# Shaping a minibinder for a bacterial transglutaminase

A lone cysteine, flanked by acidic residues, marks the binding site on this transglutaminase from Gammaproteobacteria.

Target sequence: MPLLADSIVNQHHLDALQRRYGDAAYQRGLDLQMILFEIADLSEREKLERVNNYFNQFEYVSDVENWQQRDYWATPEEFIGRMRGDCEDYVIAKYFALREVGVAESKLFLTYVQATELNVAHMVLTYFESPESIPLVLDNYNPHLLPASERADLVPVYSFNARSFFLTDSSAGLGTKVPTSKVKNSKWTQLLETLQDGAK

Starting minibinder: QHWYFYPITPEQAKRLEEFQSRLFELDDEHFYNMALGTPDALRRAAEAYREFQIVNAEFQVYAEKLRAEARAQ

Backbone model:
């Protein structure tokens, strides 16, 4: 089932990992490749758990310290290579890994939240089984895969994926509505362009 | 609690992204300078944290304005 030619850990990326970051990074890429192969035909819940657990073992550091640039969004290759990053790096890598194993783009959103206990800007990956579902939250800070209804410590502000950018609200109303607007997140679009150029 | 999605305009999206970018920049600056720990770095960290609080308050006001407008539609 896995389409290894388009994989974030295909042979091109594995070779780059080894060349740029060394043998340990190559092995981390192989480990992920095996995980993605193992979970390809398993339930979406199992996919979420395995991908979340794999990346959550990486070290949290600020963009400035790790990438020598402020507010830098690393590619999955860069994140795996250094085995460290900040909250958006985890979310980005988890997103692409889940996409690779068949979780639909329409079910995955990068969600900016206010983490009330930490008083910091934070980003999590959210998974909606259907548009009306309470999402599951993939978070590098709290490693338990929990529904948003059990994450009152997070106040969502907005969410996006490759096709959509929405305001997000926890305090009122009705189920999720598919919008008619095609507004996109510019940092995300820039990252996608970087990945296309890097893959050739 | 349920998380609900509401459409936004391109101008609203741009503003939200500007807030996000600025807040992450300030948080990174604060974290970096706290780790350096010199007297000058700690002064810069305090300045970044104070600015973070100001920008975050403005952001929350803006986000709530958008939520209120969305609910009225």
């Amino acid at each position: 089932m896995p389409l290894l030619a388009d994989s974030i850990v295909n042979q091109h990326h594995l070779d780059a990992l080894q060349r740029r970051y060394g043998d340990a990074a190559y092995q981390r890429g192989l480990d992920l490749q095996m995980i993605l192969f193992e979970i390809a035909d398993l339930s979406e819940r199992e996919k979420l758990e395995r991908v979340n657990n794999y990346f959550n073992q990486f070290e949290y550091v600020s963009d400035v310290e790790n990438w020598q640039q402020r507010d830098y969004w690393a590619t999955p290759e860069e994140f795996i290579g250094r085995m460290r990053g900040d909250c958006e790096d985890y979310v980005i890598a988890k997103y692409f890994a889940l996409r690779e194993v068949g979780v639909a783009e329409s079910k995955l959103f990068l969600t900016y939240v206010q983490a009330t206990e930490l008083n910091v800007a934070h980003m999590v990956l959210t998974y909606f089984e259907s548009p009306e579902s309470i999402p599951l939250v993939l978070d590098n800070y709290n490693p338990h895969l929990l529904p948003a209804s059990e994450r009152a410590d997070l106040v969502p502000v907005y969410s996006f994926n490759a096709r959509s950018f929405f305001l997000t609200d926890s305090s009122a109303g009705l189920g999720t509505k598919v919008p008619t607007s095609k507004v996109k997140n510019s940092k995300w679009t820039q990252l996608l362009e970087t990945l296309q150029d890097g893959a050739k | 609690q349920h998380w609900y999605f509401y459409p936004i305009t391109p101008e609203q999206a741009k503003r939200l992204e500007e807030f996000q970018s600025r807040l992450f920049e300030l948080d990174d600056e604060h974290f970096y300078n706290m780790a350096l720990g010199t007297p000058d770095a700690l002064r810069r960290a305090a300045e970044a944290y104070r600015e973070f609080q100001i920008v975050n308050a403005e952001f929350q006001v803006y986000a709530e304005k958008l939520r209120a407008e969305a609910r009225a539609q």

The 73-residue binder has a short strand, which pairs with target Leu167 and Asp169, followed by two helices. The first helix sets binder Phe24 against that cysteine, Cys87. Every structure and verdict here comes from computation, not measurement.

Each candidate makes substitutions in the working design, the best binder so far, and they carry forward only if the prediction improves.

## 1. Position 5

What happens on changing the strand's phenylalanine 5 to isoleucine?

Prediction: The candidate is a poorer predicted binder. Phe5 nestles among target Phe109, Phe128, Ser159, Phe166 and Thr168, whereas the isoleucine version cannot be placed reliably. Isoleucine is also hydrophobic, but its branching near the backbone may fit this aromatic pocket badly.

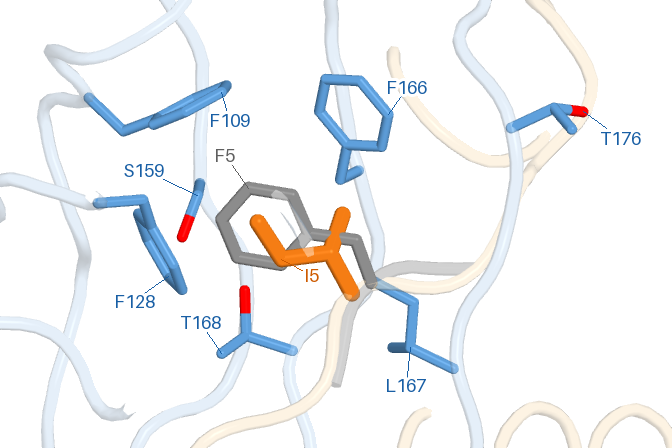
Phenylalanine 5 (old side chain, gray) to isoleucine (new, orange), with target Phe109, Phe128 and Phe166 in blue. Here and below, any dashes link polar atoms that lie close in one sampled model; some don't hold up in repeat predictions, and the text doesn't count them.

## 2. Position 13

How does alanine 13 to tyrosine fare in the first helix?

Prediction: It makes a poorer predicted binder. Ala13 touches target Phe165, and tyrosine adds Tyr158, Phe160 and Val183. However, binder Glu17 loses its packing against target Phe165 and Asn185 and its hydrogen bond to the Ser186 backbone, suggesting that the ring crowds its neighbor.

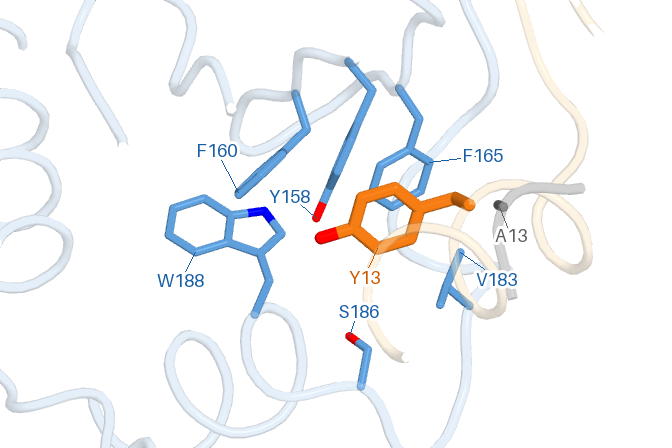
Alanine 13 to tyrosine, beside target Tyr158, Phe160 and Phe165.

## 3. Positions 29 and 35

What about glutamate 29 to aspartate with alanine 35 to lysine, both in the first helix?

Prediction: This is a better predicted binder and becomes the working design. Glu29 only grazes target Arg70, while Asp29 forms a salt bridge with it. Lys35 pairs with target Glu65, where alanine has no lasting contact. Matching charges probably helps, though neither substitution is tested alone.

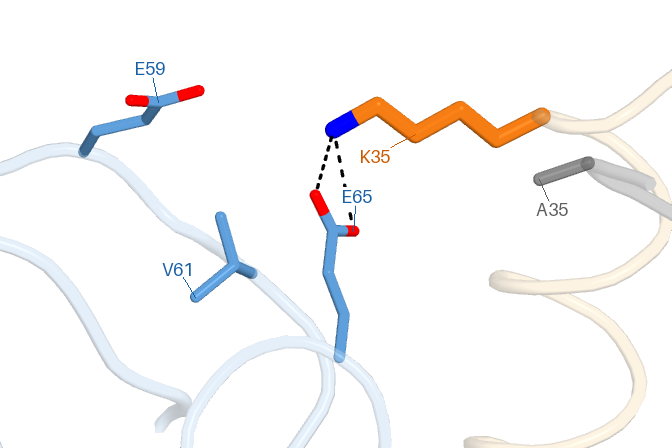
Alanine 35 to lysine, near target Glu59, Val61 and Glu65.

## 4. Positions 5 and 17

What follows from phenylalanine 5 to serine in the strand and glutamate 17 to glycine in the first helix?

Prediction: A far poorer predicted binder results, with no dependable placement on the target. Serine is small and polar for the aromatic pocket, and glycine lacks the side chain with which Glu17 hydrogen-bonds to target Ser186. Either loss could matter.

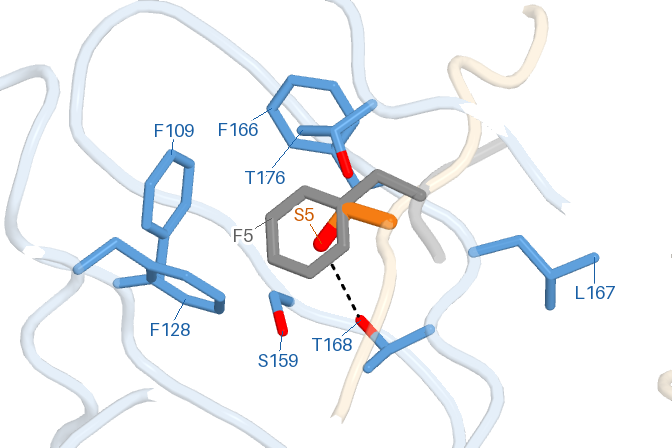
Phenylalanine 5 to serine, among target Phe109, Phe128 and Phe166.

## 5. Position 5

How does the strand respond to phenylalanine 5 to leucine?

Prediction: This candidate is a poorer predicted binder. Leucine still meets target Phe109, Phe128, Phe166 and Thr168 and adds Thr176, but gives up Ser159, Val178 and Pro179. It may fill the pocket less completely in this design.

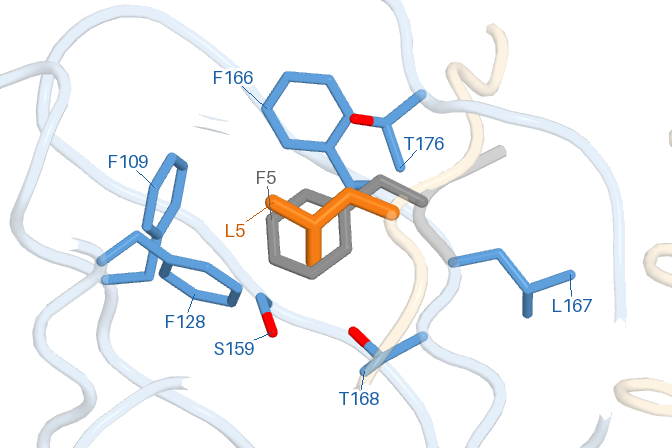
Phenylalanine 5 to leucine, with target Phe128, Phe166 and Thr176.

## 6. Positions 25, 60 and 66

What comes of glutamate 25 to aspartate in the first helix, plus glutamine 60 to serine and leucine 66 to tyrosine in the second?

Prediction: The result is a comparable predicted binder, so none is kept. Each position retains its target partner: 25 rests against Arg70, 66 against Leu167, and 60 trades packing with Gln114 for a hydrogen bond.

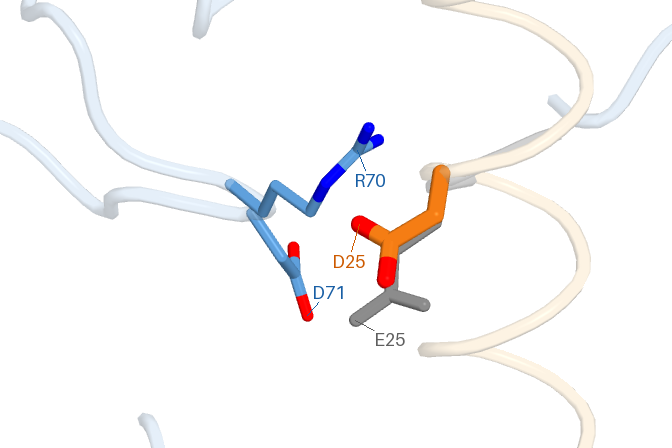
Glutamate 25 to aspartate, beside target Arg70 and Asp71.

## 7. Position 49

What does tyrosine 49 to lysine do in the second helix?

Prediction: It gives a better predicted binder and carries forward. Tyrosine hydrogen-bonds to target Asn119, while lysine reaches that residue's backbone, where its flexible, charged tip may suit a carbonyl oxygen. Elsewhere, binder Tyr6 gains a hydrogen bond to target Asp169.

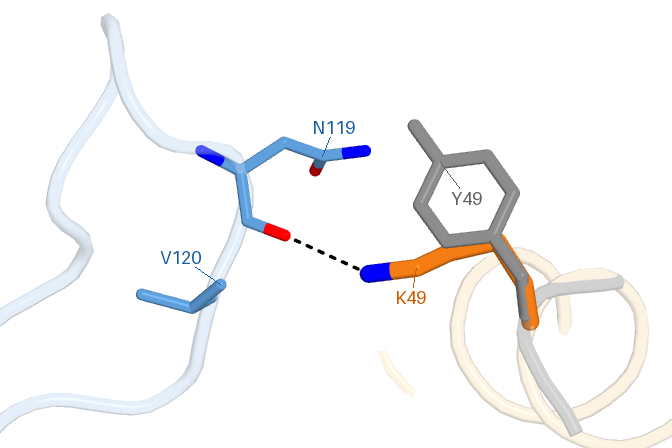
Tyrosine 49 to lysine, next to target Asn119 and Val120.

## 8. Positions 27 and 67

How do aspartate 27 to asparagine and arginine 67 to proline, one in each helix, fare together?

Prediction: They make a far poorer predicted binder. Asn27 preserves the hydrogen bond to the backbone of target Ala121. Pro67 still touches target Leu167 but loses arginine's contact with Asp169 and its hydrogen bonds to the Pro156 and Thr168 backbones. Proline also disrupts helices, making it the likelier cause, although it is not tested alone.

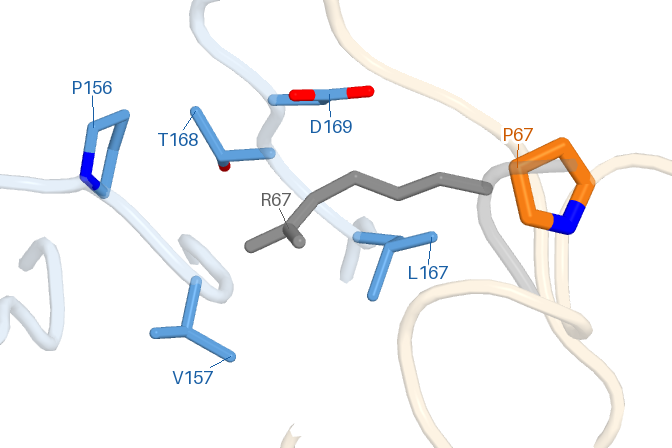
Arginine 67 to proline, near target Pro156, Thr168 and Asp169.

## 9. Position 20

What is the effect of glutamine 20 to glycine, within the first helix?

Prediction: A better predicted binder emerges and becomes the working design. Glutamine lies against target Tyr112 and Tyr158 and hydrogen-bonds to the latter, while glycine hardly reaches either. Binder Arg67 gains a salt bridge with target Asp169, but the local contacts do not explain the improvement.

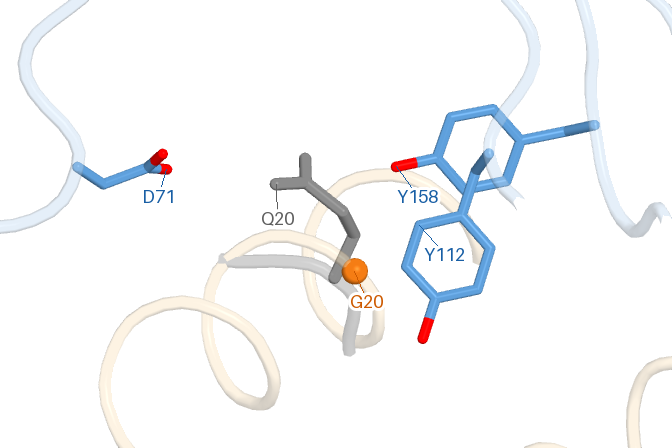
Glutamine 20 to glycine, beside target Tyr112 and Tyr158.

## 10. Positions 5, 17 and 29

What if phenylalanine 5 to tyrosine in the strand joins glutamate 17 to tryptophan and aspartate 29 to leucine in the first helix?

Prediction: The combination is a far poorer predicted binder. Tyr5 stays in the pocket and hydrogen-bonds to target Thr126. Trp17 exchanges hydrogen bonds with target Ser186 and Lys187 for aromatic contacts, and Leu29 loses the salt bridge to target Arg70. The polar losses may outweigh the new packing.

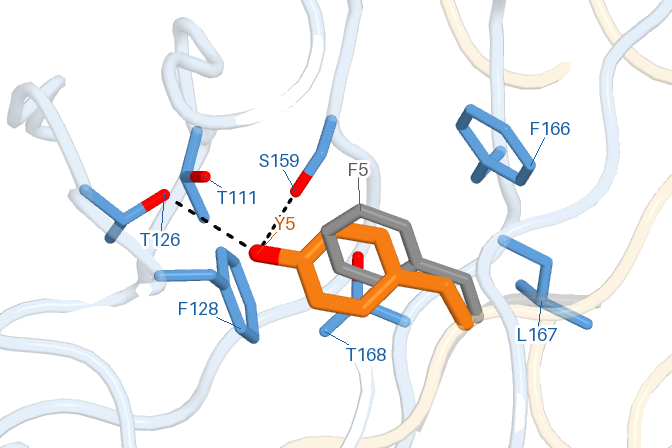
Phenylalanine 5 to tyrosine, with target Thr126, Phe128 and Phe166.

## 11. Position 5

How does phenylalanine 5 to leucine fare in the current working design?

Prediction: This time it is about as good a predicted binder, and Phe5 stays. Leucine again holds the pocket's phenylalanines while losing target Ser159, Val178 and Pro179. Similar losses accompany a different outcome in candidate 5, so their cost seems to depend on the rest of the binder.

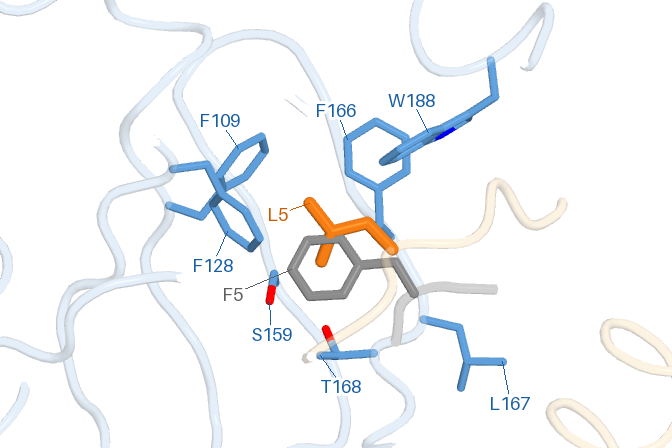
Phenylalanine 5 to leucine, among target Phe109, Phe128 and Phe166.

## 12. Positions 31 and 59

What follows from phenylalanine 31 to histidine in the first helix and phenylalanine 59 to glutamine in the second?

Prediction: This is a far poorer predicted binder, and its position on the target is uncertain. Phe31 normally touches target Val61 and Ser62, while Phe59 covers Tyr112, Val157 and Tyr158. Polar replacements probably weaken this packing, though their effects cannot be separated.

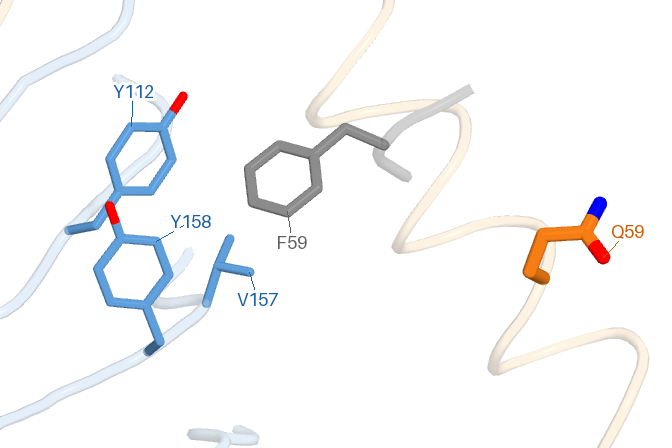
Phenylalanine 59 to glutamine, overlaid on the earlier design's pose, near target Tyr112, Val157 and Tyr158.

## 13. Position 8

What does isoleucine 8 to valine do in the loop after the strand?

Prediction: It yields a similar predicted binder and is not kept. The shorter valine loses target Phe166 but still reaches Phe165 and Leu167, which appears sufficient.

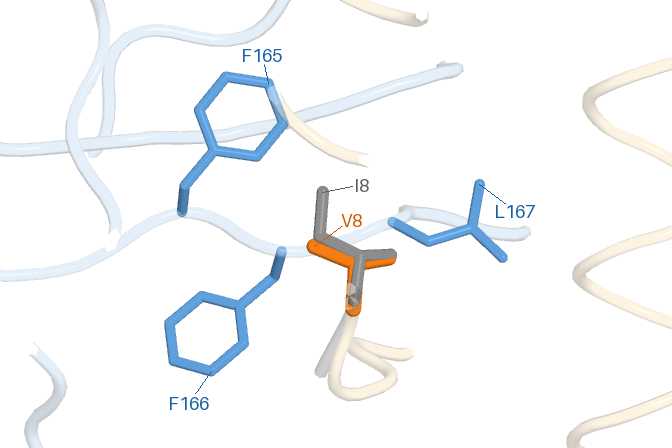
Isoleucine 8 to valine, against target Phe165, Phe166 and Leu167.

## 14. Positions 5, 6 and 8

Along the strand and loop, what comes of combining phenylalanine 5 to leucine, tyrosine 6 to tryptophan and isoleucine 8 to valine?

Prediction: Together they make a better predicted binder, and all carry forward. Leu5 and Val8 trim the same contacts as before. Trp6, like tyrosine, pairs with the backbone of target Leu167 and hydrogen-bonds to Asp169, lying against both. Since the other substitutions are each neutral alone, the broader ring may be responsible, but a joint effect is also possible.

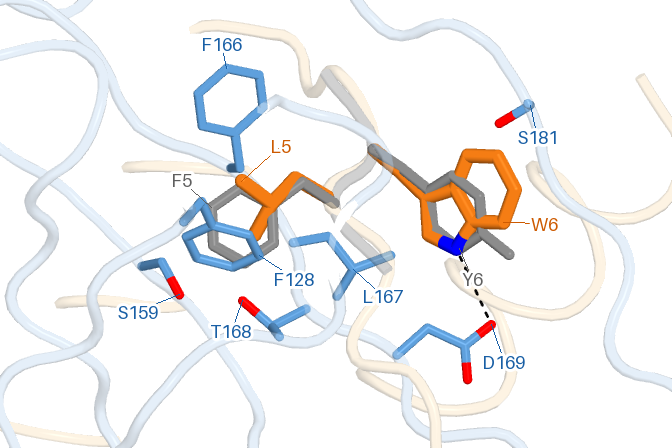
Phenylalanine 5 to leucine and tyrosine 6 to tryptophan, with the old binder overlaid on the new pose, near target Phe166, Leu167 and Asp169.

## 15. Positions 5 and 49

What about leucine 5 to phenylalanine in the strand, with lysine 49 to glutamate in the second helix?

Prediction: The pair gives a poorer predicted binder. Phe5 regains target Ser159 and Pro179, but Glu49 loses the hydrogen bond to the backbone of target Asn119. Glutamate cannot donate that bond, and phenylalanine fits earlier designs well, so position 49 is the likelier cause.

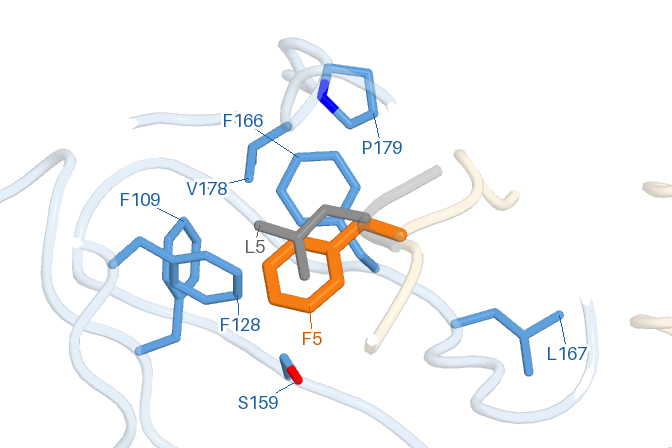
Leucine 5 to phenylalanine, with target Phe128, Ser159 and Pro179.

## 16. Position 5

How does the strand take leucine 5 to alanine?

Prediction: The candidate is a far poorer predicted binder. Alanine keeps target Phe166 but loses Phe109, Phe128 and Thr168. New contact with target Leu174 and backbone hydrogen bonds with Gly173 and Gly175 apparently cannot compensate for an underfilled pocket.

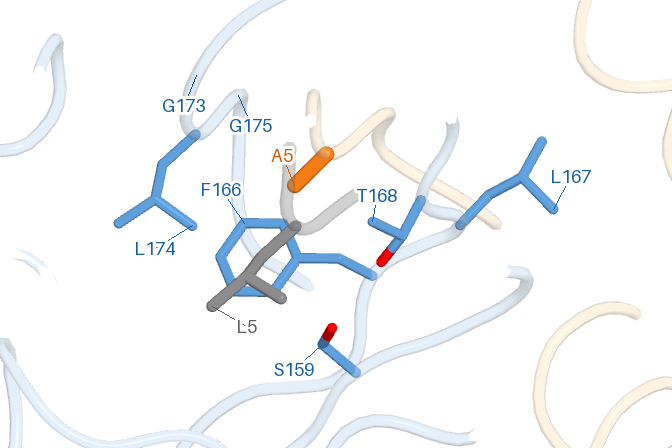
Leucine 5 to alanine, near target Phe166, Gly173, Leu174 and Gly175.

## 17. Position 28

What is the effect of aspartate 28 to asparagine in the first helix?

Prediction: It is a roughly equivalent predicted binder, so Asp28 stays. Asparagine removes a negative charge near target Asp63 and Asp86, but loses the hydrogen bond to the Asp71 backbone and only brushes the surface. These effects may cancel.

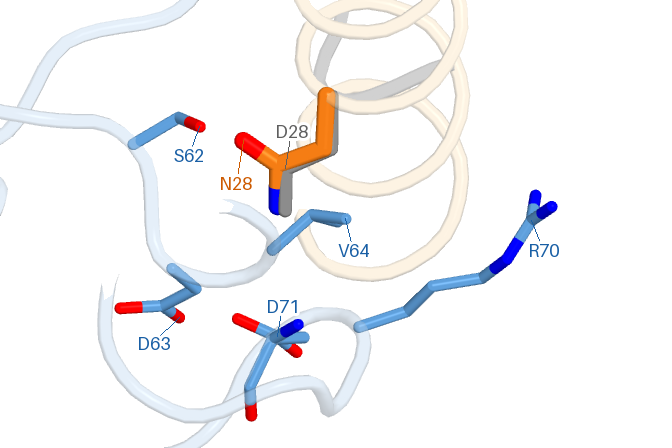
Aspartate 28 to asparagine, beside target Asp63, Arg70 and Asp71.

## What this target wants

Candidate 14 is the best overall, a far better predicted binder than the start, with a confidently modelled interface. It carries Leu5, Trp6, Val8, Gly20, Asp29, Lys35 and Lys49.

Final sequence: QHWYLWPVTPEQAKRLEEFGSRLFELDDDHFYNMKLGTPDALRRAAEAKREFQIVNAEFQVYAEKLRAEARAQ

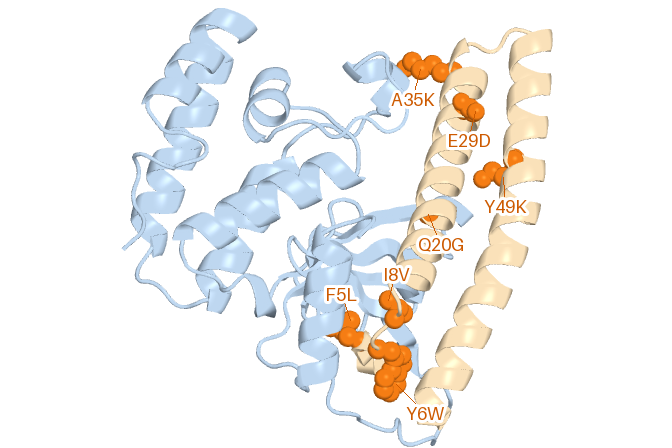
The final complex, with the target pale blue, the binder pale orange and side chains that differ from the start as orange spheres.

The predictions favor a strand paired with target Leu167 and Asp169, with leucine or phenylalanine at binder position 5 filling the aromatic pocket, an aromatic residue at 6 and a branched hydrophobic one at 8. Binder Trp3 and Phe24 pack extensively, though neither is varied.

Along the helices, they favor small residues at 13 and 20, aspartate at 29 facing target Arg70, and lysines at 35 and 49 facing target Glu65 and Asn119. Combined substitutions also suggest keeping binder Glu17, Phe31, Phe59 and Arg67.

They disfavor isoleucine or a small residue at 5, a bulky ring at 13 and, less certainly, an acid at 49, polar residues at 31 and 59, and proline at 67.